Client: The target is the AP complex subunit sigma: MIRCFLVINNFGKPRLIKFYERLSNEERQKAIEDAYRLVSKRLDDLCNFVEDDNLFGGDSQLIYRHFATLYFIVICDKAESELGILDLIQVYVETLDKSFENVCELDIIFNQQKAGLILDQMITGGLVLETNSQEIVTKYKELERSMKQQEKESSNKNAGGTTGSYNKSPRAF

The starting nanobody, numbered sequentially along its chain, is: QVQLQESGGGLVQAGGSLRLSCAASGSTVSKNTVTWYRQAPGKQREWVATMGKGGYTLYASSVEGRFTLSRDNAKNTVYLQMNSLKPEDTAVYYCNLDRSLKLYWGQGTQVTVSS

Predicted complex (target, then binder):
Amino acid sequence: MIRCFLVINNFGKPRLIKFYERLSNEERQKAIEDAYRLVSKRLDDLCNFVEDDNLFGGDSQLIYRHFATLYFIVICDKAESELGILDLIQVYVETLDKSFENVCELDIIFNQQKAGLILDQMITGGLVLETNSQEIVTKYKELERSMKQQEKESSNKNAGGTTGSYNKSPRAF
Amino acid sequence: QVQLQESGGGLVQAGGSLRLSCAASGSTVSKNTVTWYRQAPGKQREWVATMGKGGYTLYASSVEGRFTLSRDNAKNTVYLQMNSLKPEDTAVYYCNLDRSLKLYWGQGTQVTVSS
Repeated sequence: MIRCFLVINNFGKPRLIKFYERLSNEERQKAIEDAYRLVSKRLDDLCNFVEDDNLFGGDSQLIYRHFATLYFIVICDKAESELGILDLIQVYVETLDKSFENVCELDIIFNQQKAGLILDQMITGGLVLETNSQEIVTKYKELERSMKQQEKESSNKNAGGTTGSYNKSPRAF
Repeated sequence: QVQLQESGGGLVQAGGSLRLSCAASGSTVSKNTVTWYRQAPGKQREWVATMGKGGYTLYASSVEGRFTLSRDNAKNTVYLQMNSLKPEDTAVYYCNLDRSLKLYWGQGTQVTVSS
């Protein structure tokens, strides 16, 4: 079972967070901090696999890949294959690259919902559902079209009340 | 093979200006994210400015209003115009290119700002 999927930059800033089990806010924050601590001081030529008996209350493994400024981190139980999880991370990065065309960290920062929905086509409830990147893109595009149709229907019902609101700038690097 | 070459560094008095160039080969600067970093001796590498694929720009607060990014697609080059330079801007300046979550680095160019 996959317990969580995290995307964290070189400075410890989370870019995507998915937990597949119930955790308190404190437990979620601890998991993010522990994951970053475990990967951030490792040299790039070290093994991409870490066992930690205290991670998620024990009997977990952490598998990660470092791409550019981002750590892609999976925490799972010992039933998951390390090579299978490394392949899963690779497929996710390839799918992001297909979807964003030369993907970079900024694309994920500005499109966190899209990046998360793409991941949801691969993993649901801690179970891997799809590993073919073209099928993942197709399923995401179908979902995207459905969401755009719902937005159009909702805005067509809006009859002219206005509430003042301000868009805030995205977070800087 | 993607290669980046920084140029335009040098010695300048405080309040002066320099224009750094990051010339790329093996990849197109307009289709990728290009970022400037700097590193002073004994300090951690610091983010300076980023030009995204669509040409939008982001600046570190320490340089905003003084530094300006631009791009010449015909020369496949990103420029960093540095105005009102301060001694604390003294560092080796590096550009990088992020293509599909792979970073390519240049060798760096020295900038020295004297008081």

Consultant: All the structures and outcomes here are computed, from assessments of predicted interfaces, rather than measured.

Client: I'm worried that Y56E, L58Y and L101Y together might wreck binding. Should I be?

Consultant: Yes, predicted binding is far worse, and the mutant has no reliable pose. Originally, CDR2's Y56 and L58 rest on target F110 and L106, while CDR3's L101 nestles among target F67, A68, F72, V103 and C104. Added charge or bulk may disrupt these hydrophobic contacts, but no substitution can be singled out.

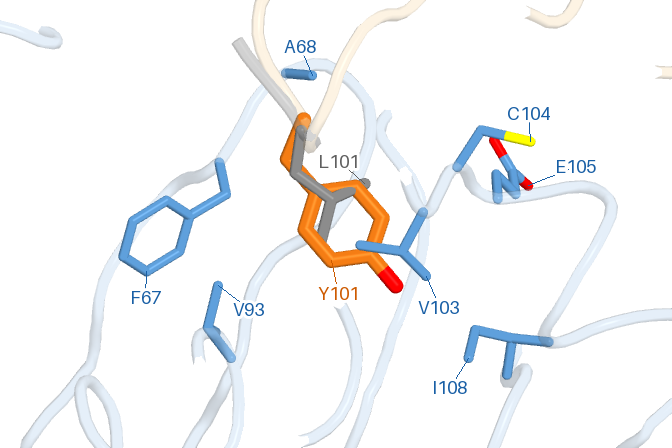
L101Y near target F67, A68 and V103, with the old side chain gray, the new one orange and target residues blue. Only one of the repeated predictions is pictured each time, with dashes for its possible hydrogen bonds; some don't hold up in repeat predictions, and the text doesn't count them.

Client: True or false: compared with the incumbent, still the starting design, L103V changes binding very little.

Consultant: False; predicted binding deteriorates sharply. CDR3's L103 lies against target A68, and with valine no convincing complex emerges. The shorter, beta-branched side chain may fit that spot poorly.

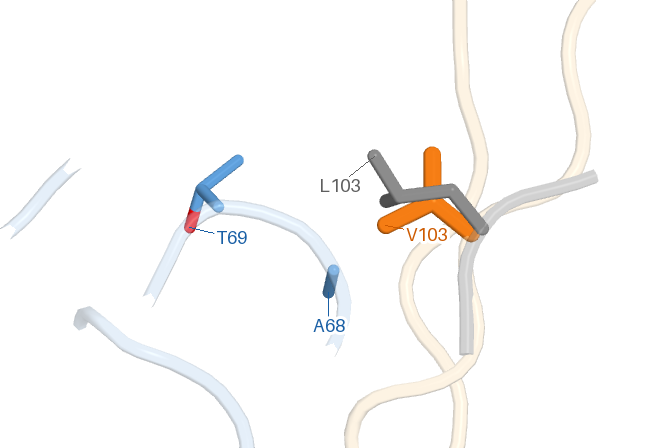
L103V beside target A68 and T69.

Client: Does combining K53N, S100D and L101F strengthen the binder's hold?

Consultant: No, modelled binding gets much weaker, and the placement is uncertain. CDR2's K53 normally forms a salt bridge with target D107 and hydrogen bonds to the target backbone at F100, E101 and N102. Asparagine lacks that charge and reach. In CDR3, aspartate might repel target D97, and phenylalanine might crowd the leucine's pocket.

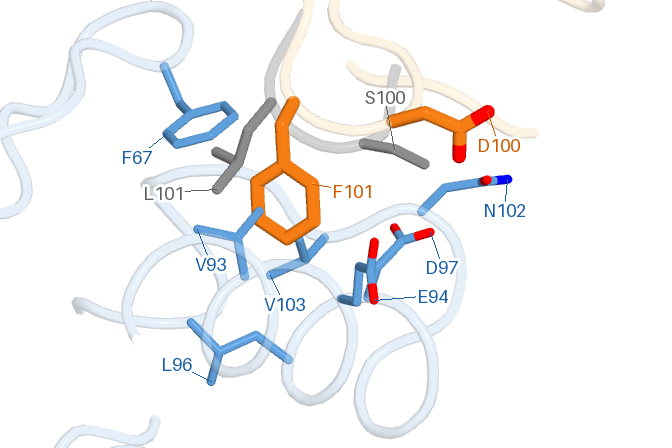
L101F and S100D overlaid on the earlier pose, near target F67, D97 and V103.

Client: What's the effect of S100T on binding?

Consultant: Negative, by prediction. Binder S100 hydrogen bonds to target D97 and N102 and pairs backbones with target V103. Threonine keeps the hydroxyl, yet yields no dependable pose, so branching close to the backbone may be awkward here.

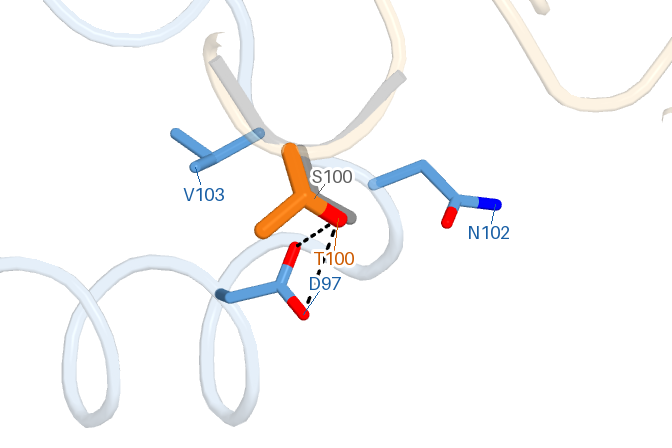
S100T beside target D97, N102 and V103.

Client: Should I worry that T33Y might wreck binding?

Consultant: Binding is predicted to worsen, yes. CDR1's T33 touches target C104. Tyrosine keeps that contact, reaches target L106 and D107, and hydrogen bonds to the latter. Those contacts look favorable and don't explain the loss.

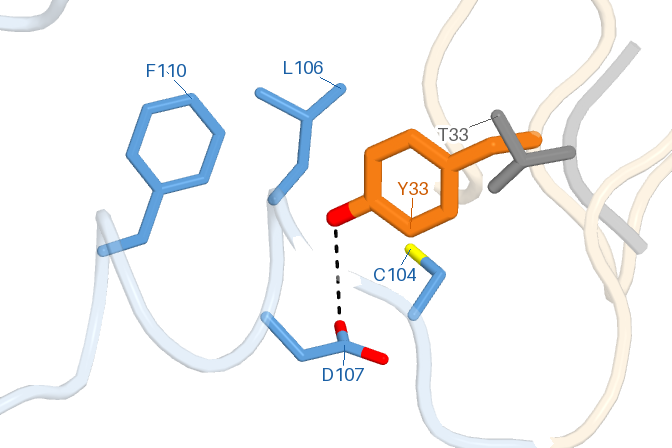
T33Y near target C104, L106 and D107.

Client: True or false: L103P makes little difference against the incumbent.

Consultant: False; computed binding falls steeply, with no trustworthy pose. Proline removes the leucine side chain that meets target A68 and also constrains the backbone, and either could unsettle CDR3.

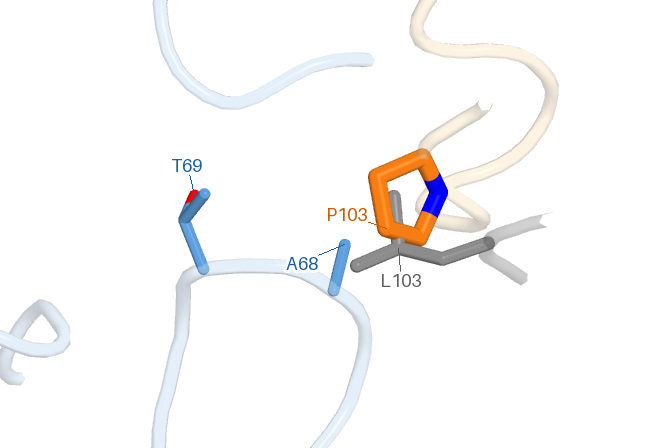
L103P beside target A68 and T69.

Client: Do T33V, D98S and S100R together tighten the hold?

Consultant: No, binding is expected to be much weaker. Binder T33 and CDR3's D98 both touch target C104, while binder S100 bonds to target D97, N102 and V103. The mutant cannot be placed reliably, so its contacts are unknown, as is the substitution responsible.

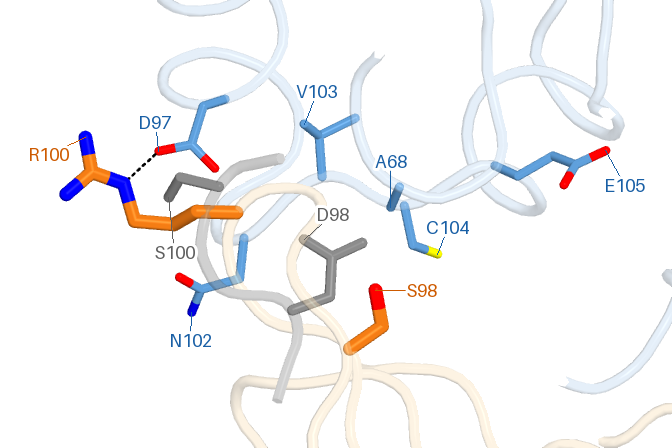
S100R and D98S near target D97, N102 and C104.

Client: What does S100P do to binding?

Consultant: Negative, and strongly so in the prediction, which settles on no clear pose. Proline has neither serine's hydroxyl nor a backbone NH, so it probably cannot sustain the hydrogen bonding to target D97, N102 and V103.

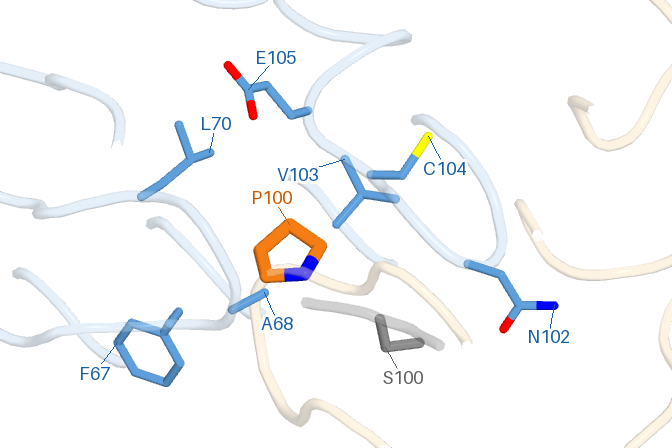
S100P overlaid on the earlier pose, near target N102, V103 and C104.

Client: I'm worried G52Y might ruin binding. Should I be?

Consultant: No, it is predicted to enhance it, and this mutant becomes the incumbent. CDR2's G52 makes no consistent contact, whereas tyrosine lies against target C104, L106 and D107 and hydrogen bonds to D107. The ring plausibly fills vacant space. T33Y reaches the same residues and loses, so the position supplying the ring seems to matter.

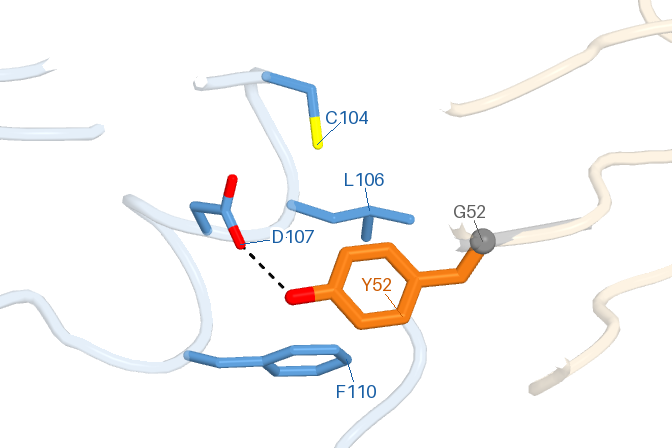
G52Y near target C104, L106 and D107.

Client: True or false: Y52I hardly changes binding relative to this new incumbent.

Consultant: False; modelled binding deteriorates badly. Isoleucine keeps contact with target L106 but gives up C104 and D107, and binder D98 also loses target C104. Hydrophobicity alone apparently cannot replace tyrosine's long, flat shape and polar tip.

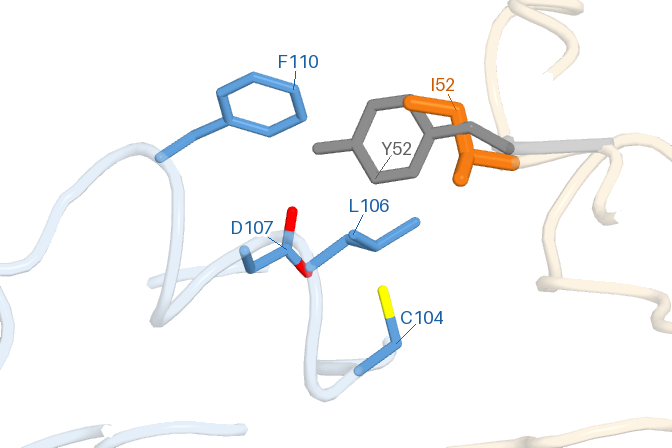
Y52I near target C104, L106 and D107.

Client: Does L103N strengthen the grip on the target?

Consultant: No, predicted binding gets far weaker. Asparagine still touches target A68, but binder L101 stops packing against that residue, and a new contact between binder R99 and target N102 doesn't compensate. Leucine at 103 may help seat the rest of the loop.

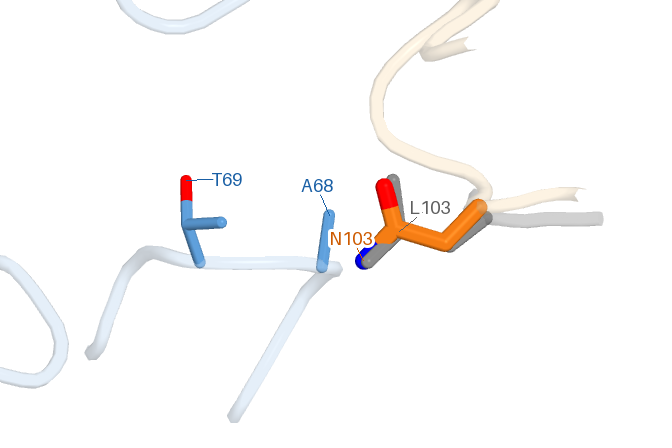
L103N beside target A68 and T69.

Client: What's the effect of S100H?

Consultant: Positive, as computed, so H100 joins Y52 in the incumbent. Histidine keeps the hydrogen bond to target D97, lies against D97 and N102, and makes a backbone hydrogen bond with N102 in place of serine's with V103. Its polar ring seems to suit this polar patch. Elsewhere, binder N32 bonds to target N102 and binder K53 meets target C104, though binder T33 and Y52 slip off C104 and Y52 loses its bond to target D107.

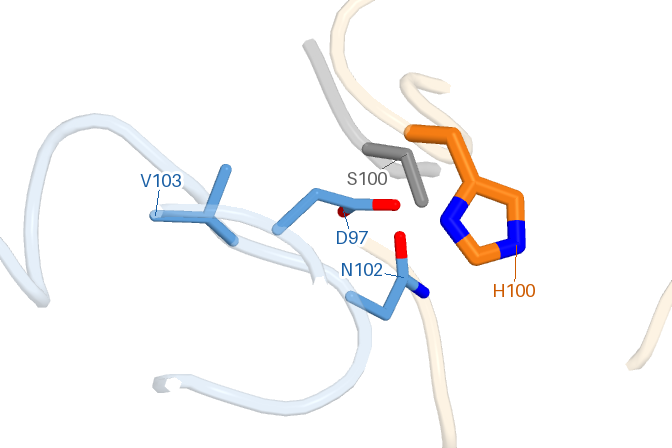
S100H beside target D97, N102 and V103.

Client: Should I fear for binding with K31R, L101N and L103F?

Consultant: Yes, it is predicted to worsen greatly, leaving no credible pose. In the incumbent, CDR1's K31 has a backbone hydrogen bond with target N102, binder L103 touches target A68, and binder L101 fills the hydrophobic pocket. Burying polar asparagine there is a plausible cost, although its effect isn't isolated.

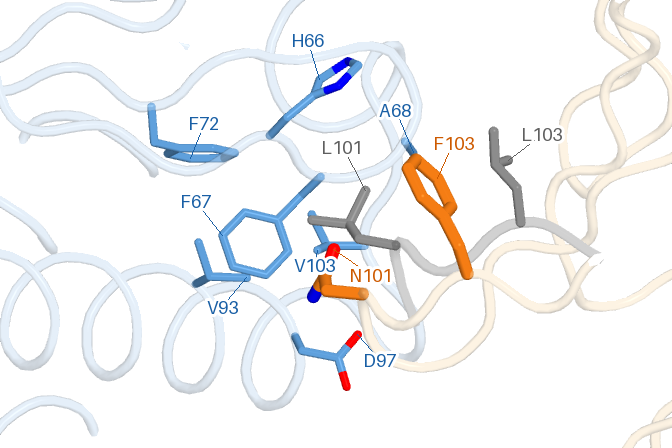
L101N and L103F near target F67, A68 and F72.

Client: True or false: L101P leaves binding close to the incumbent's.

Consultant: False; predicted binding drops heavily, and the docking becomes uncertain. Leucine contacts target F67, A68, F72 and V103 and pairs backbones with A68. Proline probably compromises both the pocket filling and the backbone geometry.

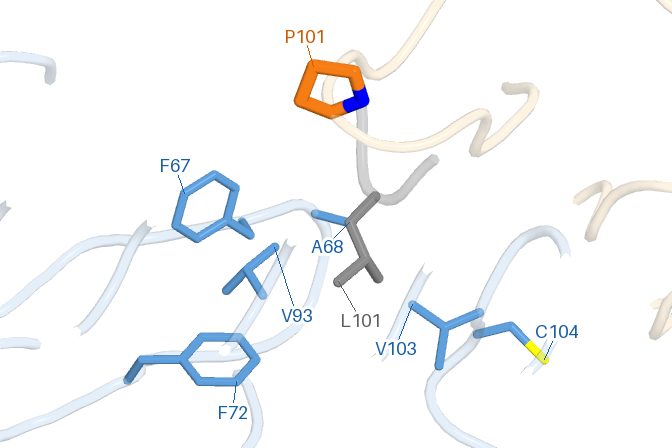
L101P overlaid on the earlier pose, among target F67, A68, F72 and V103.

Client: Does the set K53R, L101M and L103F strengthen binding?

Consultant: No, computed binding is much weaker. Arginine retains the salt bridge to target D107 and the backbone bonds, but loses C104. Methionine reaches target L70 and V93 while losing the packing and backbone bond with A68. Phenylalanine touches target A68 and T69. The lost backbone bond may matter, but the substitutions can't be separated.

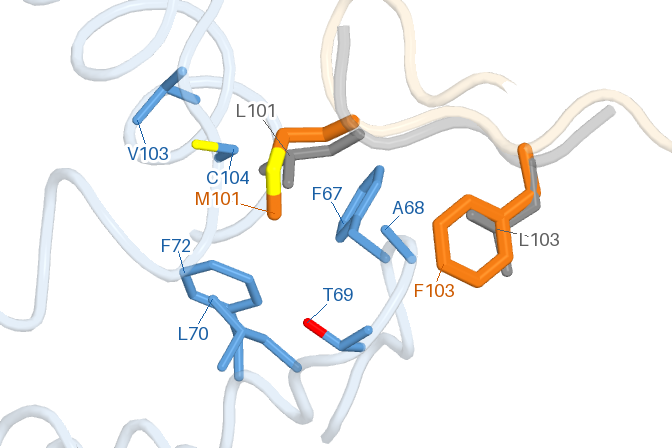
L101M and L103F near target F67, A68, T69 and L70.

Client: How do T28D, Y52G and H100S affect binding?

Consultant: Negatively, by a wide predicted margin. CDR1's position 28 has no stable contact either way. Glycine only grazes target L106, where tyrosine sat against it. Serine recovers its earlier hydrogen bonds, and binder L101 regains contacts with target V103 and C104, but histidine's packing and binder N32's bond to target N102 disappear. Undoing both earlier gains is the likely cause.

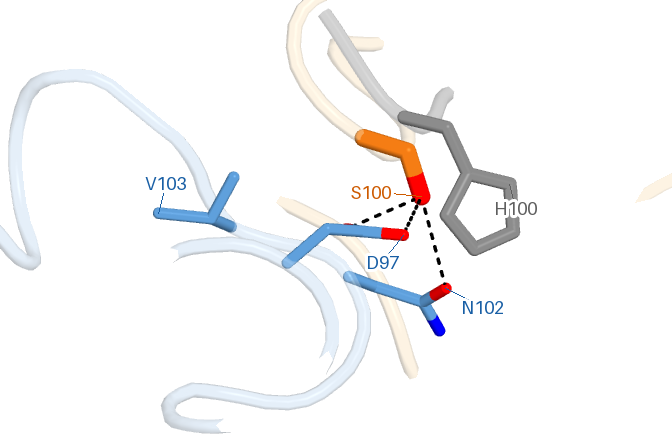
H100S beside target D97, N102 and V103.

Client: I'm worried about T33Y now that the binder has Y52 and H100. Should I be?

Consultant: Yes, binding is predicted to be far worse. Tyrosine rests on target C104, which threonine only brushes here, but the binder shifts, with its L101 gaining contact with C104 and its K53 losing it. There may be too little room for a ring at position 33.

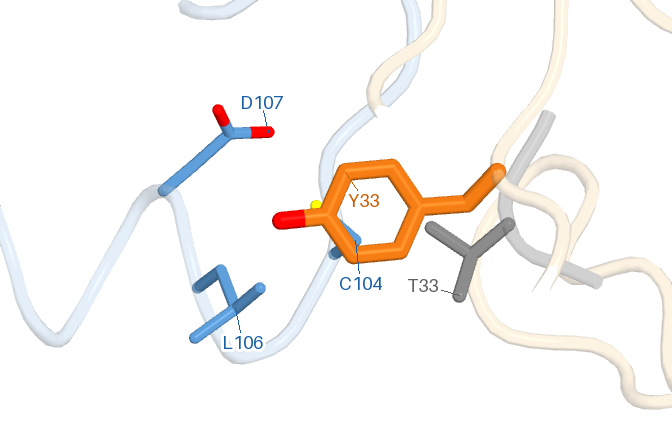
T33Y near target C104, L106 and D107.

Client: True or false: T28D, T50D and Y56W together change binding very little.

Consultant: False; predicted binding improves, and all three are kept. In CDR2, T50 has no persistent contact in the incumbent, whereas D50 touches target L106 and forms a salt bridge with target R171. Tryptophan at 56 spans target L106 and F110, where tyrosine meets only L106. Binder framework residues Y37 and W47 also engage R171, and binder T33 regains target C104 as K53 leaves it. Binder D28 still has no stable contact, so charge pairing and broader hydrophobic cover are the likelier reasons, though neither is isolated.

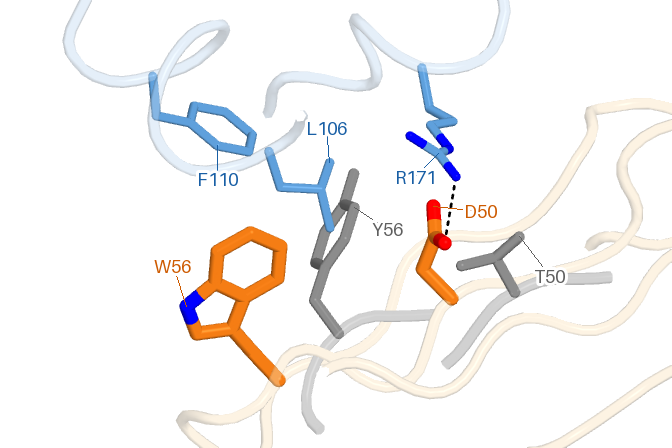
Y56W and T50D near target L106, F110 and R171.

Client: Which design comes out best overall?

Consultant: The one carrying T28D, T50D, G52Y, Y56W and S100H, which has a confidently modelled interface and is predicted to bind far better than the start: QVQLQESGGGLVQAGGSLRLSCAASGSDVSKNTVTWYRQAPGKQREWVADMYKGGWTLYASSVEGRFTLSRDNAKNTVYLQMNSLKPEDTAVYYCNLDRHLKLYWGQGTQVTVSS

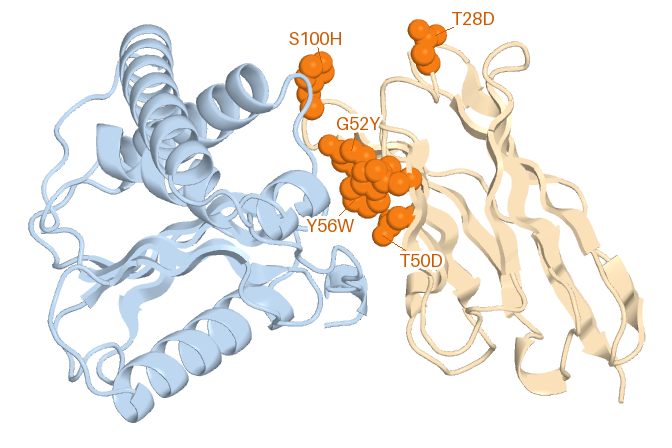
The final complex, with the target pale blue, the binder pale orange and side chains that differ from the start as orange spheres.

Client: So what does this target want from a binder?

Consultant: In CDR3, the predictions favor leucine at 101, filling the pocket of target F67, F72 and V103 while its backbone pairs with target A68. They also favor leucine at 103 against A68, and histidine at 100 against target D97 and N102.

In CDR2, they favor lysine at 53 for target D107 and the nearby backbone, and tyrosine at 52 across target C104, L106 and D107. Aspartate at 50 facing target R171 and tryptophan at 56 over target L106 and F110 are supported only as part of a combination. CDR1 adds hydrogen bonds to target N102 and a small threonine at 33 beside target C104.

They disfavor proline at binder positions 100, 101 and 103, threonine at 100, valine or asparagine at 103, isoleucine at 52 and tyrosine at 33. Every mutant replacing binder L101 fares much worse, though most carry other substitutions too. And as T33Y shows, extra contacts alone don't guarantee better predicted binding.